Engineer: The target is a phosphate ABC transporter substrate-binding protein from Gammaproteobacteria, possibly a single domain of it: MIRELKTLLLLSVMLSSFSPLAMAEGYSVIVHPSNSAEFDKGTVERIFLSKEKTFTNGQPAVPIEIQQPSTHRDYFQETIIRKTDSQVRSYWAMLMFSGKGTPPKEVASEAEVLELISKNPNTLGYIPSDMVTANVKVVLSF

The starting design is a 90-residue minibinder: DIEDFFDDDIDDREQDIRILKIMLHQLIEILQEVKQSKDDSEEVRELIRMLEELIRMAKRAMKSDDLEKAVTEVGDKMYELSVLLRELRQ

Folding the sequences together gives this model.
Amino acid sequence: MIRELKTLLLLSVMLSSFSPLAMAEGYSVIVHPSNSAEFDKGTVERIFLSKEKTFTNGQPAVPIEIQQPSTHRDYFQETIIRKTDSQVRSYWAMLMFSGKGTPPKEVASEAEVLELISKNPNTLGYIPSDMVTANVKVVLSF
Amino acid sequence: DIEDFFDDDIDDREQDIRILKIMLHQLIEILQEVKQSKDDSEEVRELIRMLEELIRMAKRAMKSDDLEKAVTEVGDKMYELSVLLRELRQ
Repeated sequence: MIRELKTLLLLSVMLSSFSPLAMAEGYSVIVHPSNSAEFDKGTVERIFLSKEKTFTNGQPAVPIEIQQPSTHRDYFQETIIRKTDSQVRSYWAMLMFSGKGTPPKEVASEAEVLELISKNPNTLGYIPSDMVTANVKVVLSF
Repeated sequence: DIEDFFDDDIDDREQDIRILKIMLHQLIEILQEVKQSKDDSEEVRELIRMLEELIRMAKRAMKSDDLEKAVTEVGDKMYELSVLLRELRQ
């Protein structure tokens, strides 16, 4: 009786010790392995909107976007950018209309994001966490 | 330098209205500049017609029951026009 209660309590503690990172975070923001910059959601948002043009280490920042339609891009826009798709499109329409900027380079697939970032030191992007390889560095999960 | 485009302290409806007002003011400004150029080419006349229609769309969008859809339609047309404007400026 007491041994079984201690075993259940230990099992409960072990279950409650599961990292929220492993359960809650299906996507990763990735950069080249050489990138030493620091990241949070706000920094990623500002870089993707061209409000920041450099990483925290002073190097140029080149965001890579996924072409629509993409449920992965929708989730990124909801959680990191925190603007509706229409709001983001309107933002870029205004920047292009005024000659003040252009949207990030778009690629057709998460595999292309991974390939491009593994080869280009100043790029950043996002992919499903289960696609991450040793050729890139994870800087944020979401 | 478009730091003021979004206001993170307002809800999505207020944000969409804000965006439409910014778009409308920009469209009117560009229309005035194009008319003042006195370029009478067919390309510029078509640009003027497109700008005038887009201004009407933006004004209607501010009264729309489906504001998100209306903002998207104005934004998509404005994006198309921005590509044409860049070609004309070259």

How does it sit?

Analyst: Structures and binding effects alike are computed here, not measured. The binder covers a helical stretch of the target, from S86 to F97. In its opening loop, F5 and F6 meet target Y91, and D8 forms a salt bridge with target K83. Helix 1 runs past target Q87, M94 and F97. Helix 3 pairs D76 with target R89 and sets several side chains against target M96 and F97.

Engineer: Tag the binder's Q26V and L81Y variant as better, worse or a tie.

Analyst: A predicted tie. On helix 1, V26 keeps glutamine's contact with target M94 but gives up target F97. On helix 3, Y81 meets that ring as leucine does, and binder L54 now reaches it too. These shifts may offset each other. The starting design remains the reference, the best so far, on which each step builds.

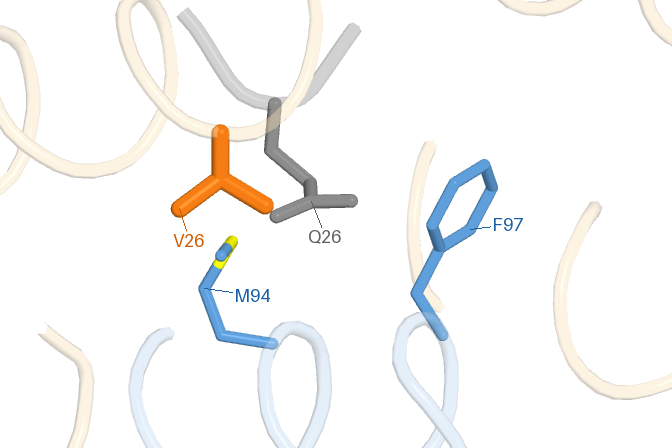
Binder Q26V beside target M94 and F97, with the old side chain gray, the new one orange and target residues blue. In every panel, a dashed line is a polar contact in that particular model; the text goes by what most predictions agree on, which may be fewer bonds.

Engineer: Can you tell me whether F6L with L85I damages the interface?

Analyst: Yes, predicted binding suffers. In the reference, loop residue F6 rests against target K83, Q87 and Y91, and L85 on helix 3 meets target F97. The variant cannot be placed reliably, so its contacts are unknown. Both mutations stay hydrophobic, suggesting that shape matters at one site or both. Neither is kept.

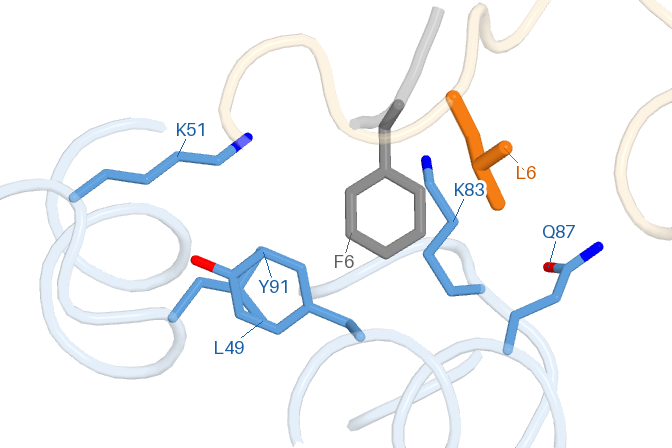
Binder F6L among target L49, K51, K83, Q87 and Y91.

Engineer: Do E3A and A70G cost us anything in binding?

Analyst: No, they gain predicted binding and give us a new reference. Neither original residue holds a steady target contact. A3 in the loop only grazes target K51, and G70 on helix 3 still has no partner. Elsewhere, binder V71 gains target S86, while I2 loses target K100 and M23 loses target M94. These contacts don't clearly explain the gain.

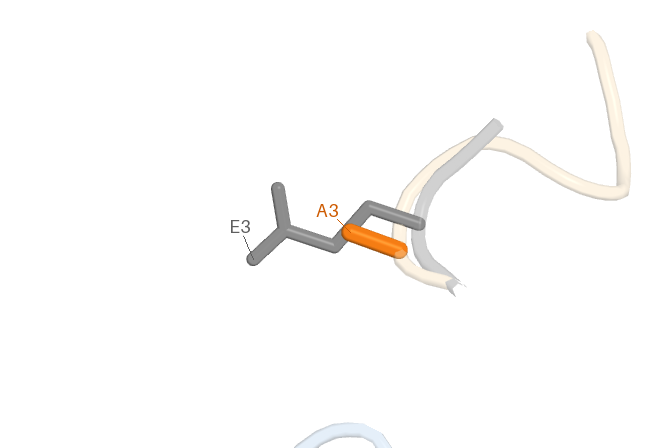
Binder E3A, with no target residue near enough to be drawn.

Engineer: Should I expect I2Y and A3Y to leave binding intact, or change it?

Analyst: Expect a change for the worse. In the loop, I2 lies against target M94 and L95, whereas Y2 finds no lasting contact. Y3 instead reaches target L95 and K100, and binder D4 gains a salt bridge to target K51, but F5 loses target S90 and V71 loses target S86. Two bulky rings may rearrange the loop unfavorably. The reference stands.

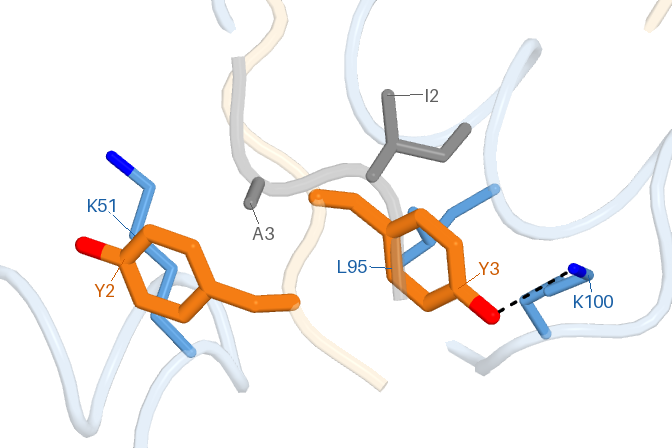
Binder I2Y and A3Y near target K51, L95 and K100, with the old binder laid onto the new pose.

Engineer: Better, worse or a tie for I2M with E68G?

Analyst: Worse, by prediction, so both are dropped. M2 keeps the loop's contacts with target M94 and L95 and adds target Y91. On helix 3, E68 brushes target T84 and S86, and G68 only the latter. Methionine's flexibility or glycine's tendency to loosen a helix could be responsible.

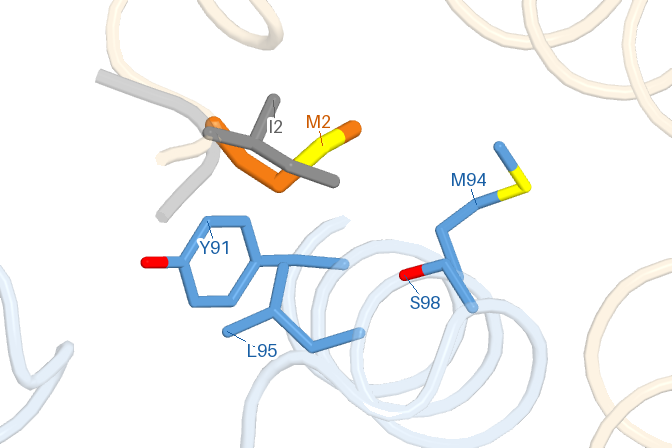
Binder I2M beside target Y91, M94, L95 and S98.

Engineer: Would D16N with I30E damage the interface?

Analyst: No, binding is predicted to benefit, and both helix 1 mutations carry forward. N16 preserves aspartate's hydrogen bond to target Q87 without the charge. E30 lies against target F97 as isoleucine does, presumably through its methylene groups. The new contacts are on helix 3, where binder E68 hydrogen-bonds to target T84 and S86. Those may help, but neither mutation can be credited alone.

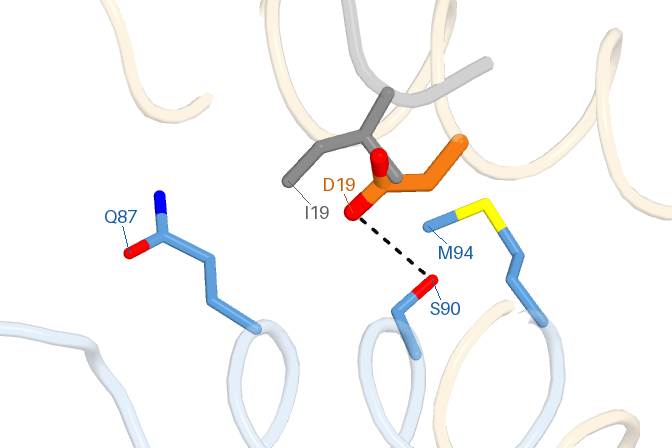
Binder I19D near target Q87, S90 and M94.

Engineer: Hold that step for a moment, because I19D with S82K comes before it, on the reference carrying only E3A and A70G. Does that pair harm binding?

Analyst: Yes, predicted binding suffers badly, and neither is kept. I19 on helix 1 rests against target Q87, and S82 on helix 3 against target M96 and F97. No dependable arrangement emerges for the variant. Burying a charge at either site is plausibly costly. D16N and I30E therefore follow from that same reference and then replace it.

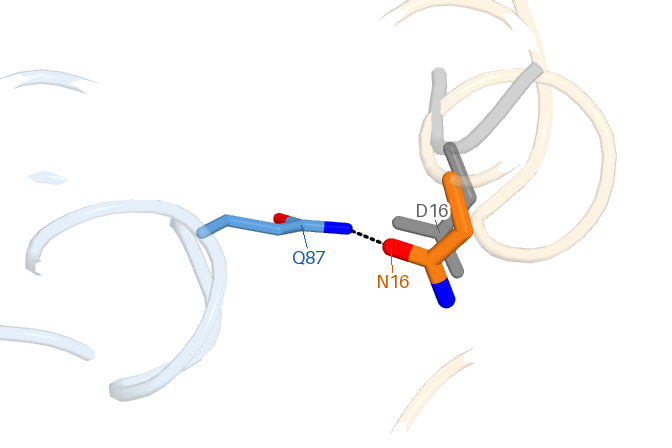
Binder D16N beside target Q87.

Engineer: Do Y79F and S82T cost us anything?

Analyst: No, modelled binding improves, and this becomes the reference. On helix 3, Y79 meets target A93 and M96, and F79 keeps the methionine contact. T82 retains serine's contacts with target M96 and F97, while binder T72 gains a hydrogen bond to target S86. Removing a hydroxyl and adding a methyl may together suit this nonpolar patch.

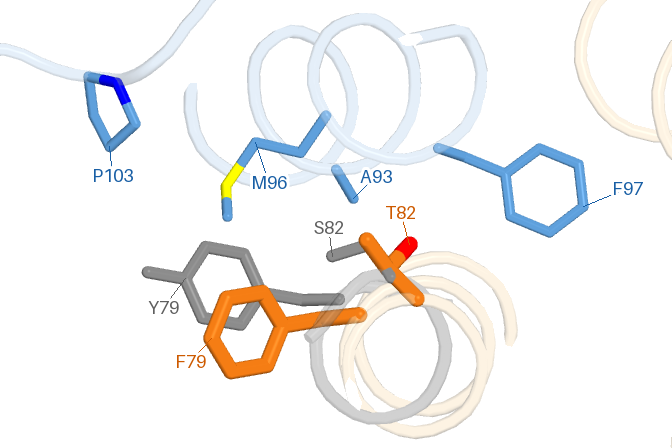
Binder Y79F and S82T near target A93, M96, F97 and P103.

Engineer: How would you tag D8G with I28E?

Analyst: Far worse in the prediction. G8 loses the loop's salt bridge to target K83, though it also removes a like charge near target E45. Position 28 on helix 1 has no regular target partner either way. Helix 1 gains contacts with target M94, but binder M78 loses that residue and T72 its bond to target S86. The missing bridge could matter, or glutamate could disturb the binder's fold. The reference stays.

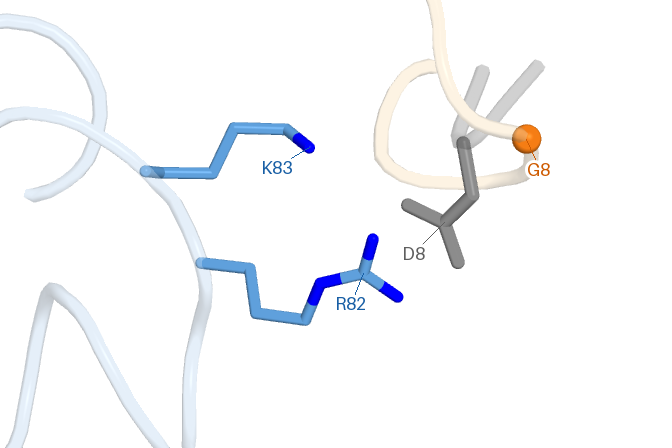
Binder D8G near target R82 and K83.

Engineer: Can you say whether E30W with R86N damages the interface?

Analyst: Yes, binding is expected to suffer, so neither is retained. W30 on helix 1 meets only target F97, just as glutamate does. On helix 3, the binder's R86 skims target M96, while N86 loses that touch, and T72 loses its hydrogen bond to target S86. The extra bulk brings no new partner and may shift the fit.

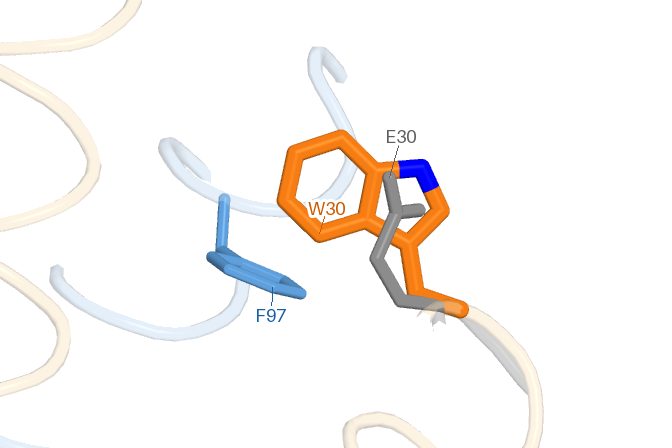
Binder E30W beside target F97.

Engineer: Is there a binding cost to Q15W with D76E?

Analyst: Yes, a large predicted one. On helix 1, Q15 just reaches target K83 and Q87, while W15 presses against both and target Y91. However, binder I2, F5 and F6 each lose a contact, perhaps through crowding. On helix 3, D76's salt bridge to target R89 fades to a slight touch with E76, so equal charge doesn't guarantee equal geometry. Both are discarded.

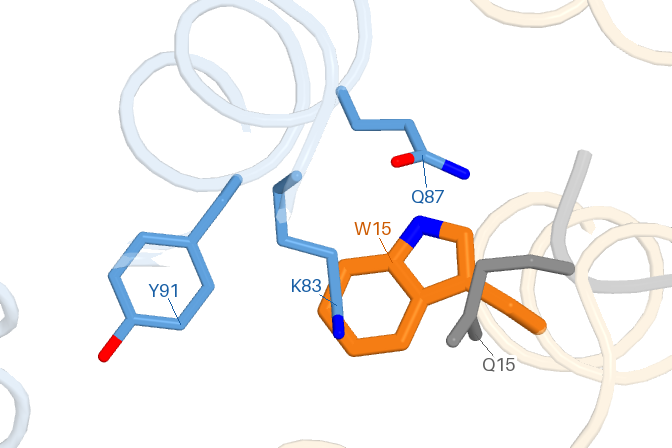
Binder Q15W among target K83, Q87 and Y91.

Engineer: Should F5L and D12N leave binding intact, or change it?

Analyst: They change predicted binding for the worse. In the loop, L5 keeps target Y91 and M94 but lacks phenylalanine's contact with target S90. On helix 1, N12 turns a glancing contact with target Q87 into a hydrogen bond. Losing the broad ring may outweigh that bond and new contacts with target M94. The reference is unchanged.

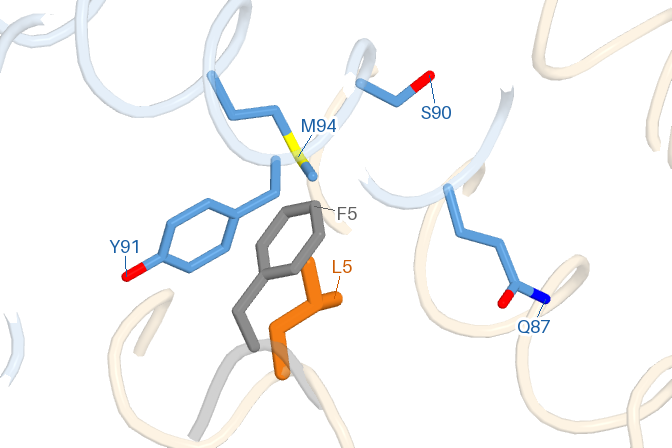
Binder F5L near target Q87, S90, Y91 and M94.

Engineer: Which tag fits D8E with E68L?

Analyst: Far worse, as modelled, and neither carries forward. In the reference, D8 bridges the loop to target K83, and E68 hydrogen-bonds helix 3 to target T84 and S86. Leucine's side chain cannot make those bonds, and the longer E8 might misalign the bridge. That is inference, since the variant's placement is uncertain.

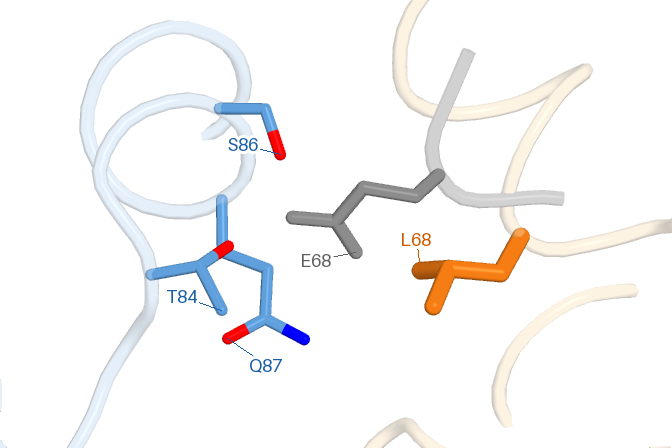
Binder E68L near target T84, S86 and Q87.

Engineer: Would I22L with Q26A harm the interface?

Analyst: Yes, computed binding declines, so the reference holds. Both sit on helix 1. Position 22 grazes target M94 before and after, and A26 keeps glutamine's partners, target M94 and F97. The contacts leave this loss unexplained.

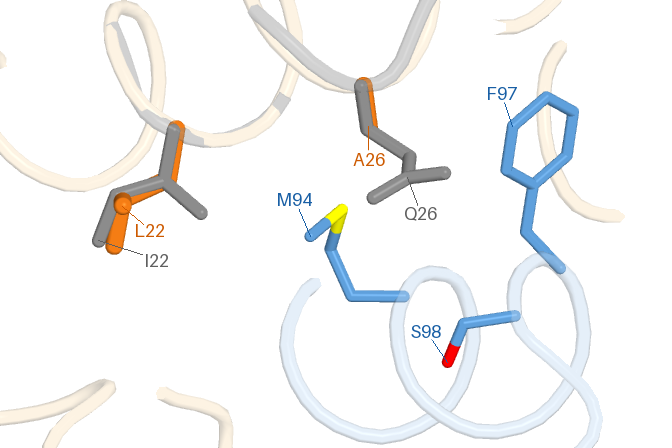
Binder I22L and Q26A beside target M94, F97 and S98.

Engineer: Do we lose any binding with N16S and E68R?

Analyst: Yes, the predicted loss is large, and both are set aside. N16 on helix 1 hydrogen-bonds to target Q87, and E68 on helix 3 to target T84 and S86. The variant has no trustworthy bound structure. Serine may be too short, or arginine may fit poorly by those hydroxyls.

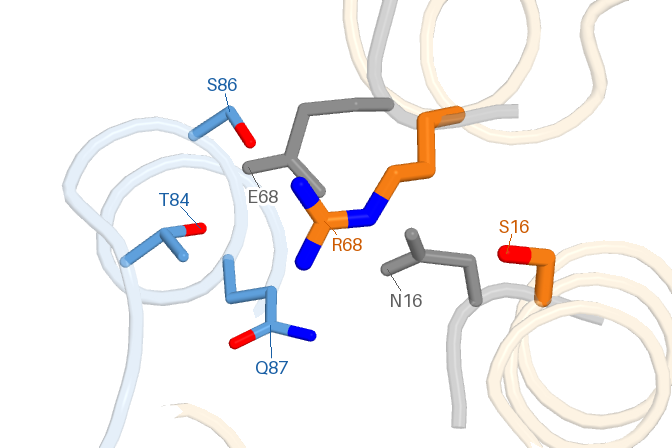
Binder N16S and E68R near target T84, S86 and Q87.

Engineer: Should I expect I2P and G75S to preserve binding, or change it?

Analyst: Expect a change for the better, making this the reference. In the loop, P2 keeps target L95 but drops isoleucine's contacts with target K51 and Y91. On helix 3, G75 hardly reaches target A93, whereas S75 settles against target R89 and S90. Binder D12 gains a hydrogen bond to target Q87, E68 a backbone hydrogen bond with target S86, and T72 a contact with target R89. Serine may fill a gap and proline may steady the loop, but this step can't separate them.

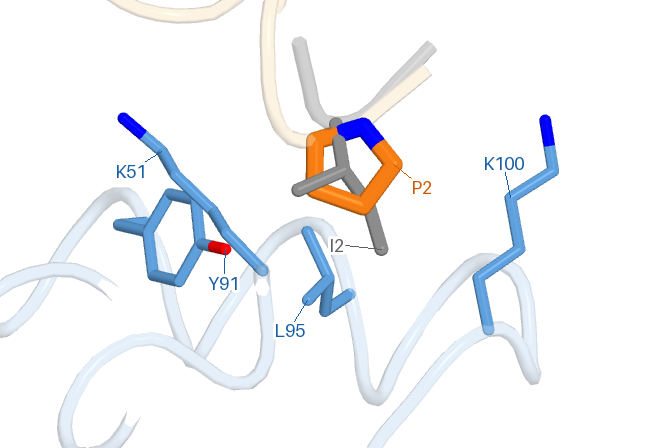
Binder I2P near target K51, Y91, L95 and K100.

Engineer: Tag E68K with T72D: better, worse or tie?

Analyst: A predicted tie, so the reference remains. On helix 3, K68 gives up glutamate's hydrogen bonds and only brushes target S86. D72 keeps threonine's bond to that serine and turns its contact with target R89 into a salt bridge. Binder D12 loses its bond to target Q87, and S75 its packing. The new bridge may compensate.

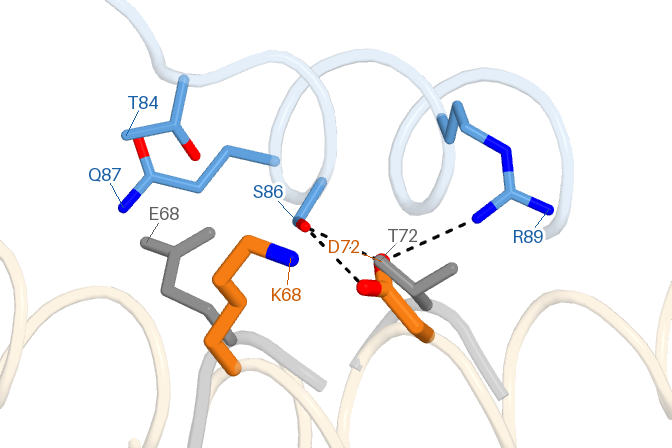
Binder E68K and T72D beside target T84, S86, Q87 and R89.

Engineer: Which design comes out best overall?

Analyst: The one carrying I2P, E3A, D16N, I30E, A70G, G75S, Y79F and S82T. It is predicted to bind far better than the start, with a confidently modelled interface: DPADFFDDDIDDREQNIRILKIMLHQLIEELQEVKQSKDDSEEVRELIRMLEELIRMAKRAMKSDDLEKGVTEVSDKMFELTVLLRELRQ

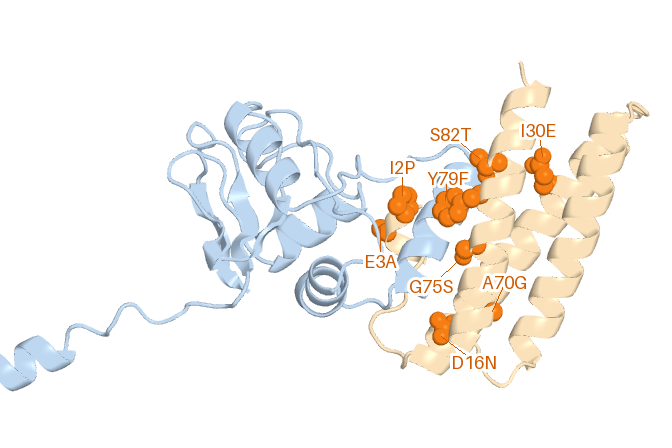
The final complex, with the target pale blue, the binder pale orange and side chains that differ from the start as orange spheres.

Engineer: What does this target want from a binder?

Analyst: Because mutations come in pairs, lessons about single positions are tentative. The predictions favor nonpolar packing around target M94, M96 and F97, from binder L27, M78, F79, L81 and L85, supported by a compact T82 and the longer Q26 and E30. They favor aromatic rings at binder positions 5 and 6 against target Y91, with P2 by target L95.

At the polar end, they favor aspartates at binder positions 8 and 76 for target K83 and R89, and a small S75 by target R89 and S90. Hydrogen bonds run from binder D12 and N16 to target Q87, and from E68 and T72 to the target's T84 and S86 patch.

The changes to avoid, as predicted, are added bulk at binder positions 2, 3, 15 and 30, new charges at 19, 28 and 82, and disturbing either aspartate bridge. Replacing binder E68 breaks even only as lysine alongside T72D, where another polar anchor appears.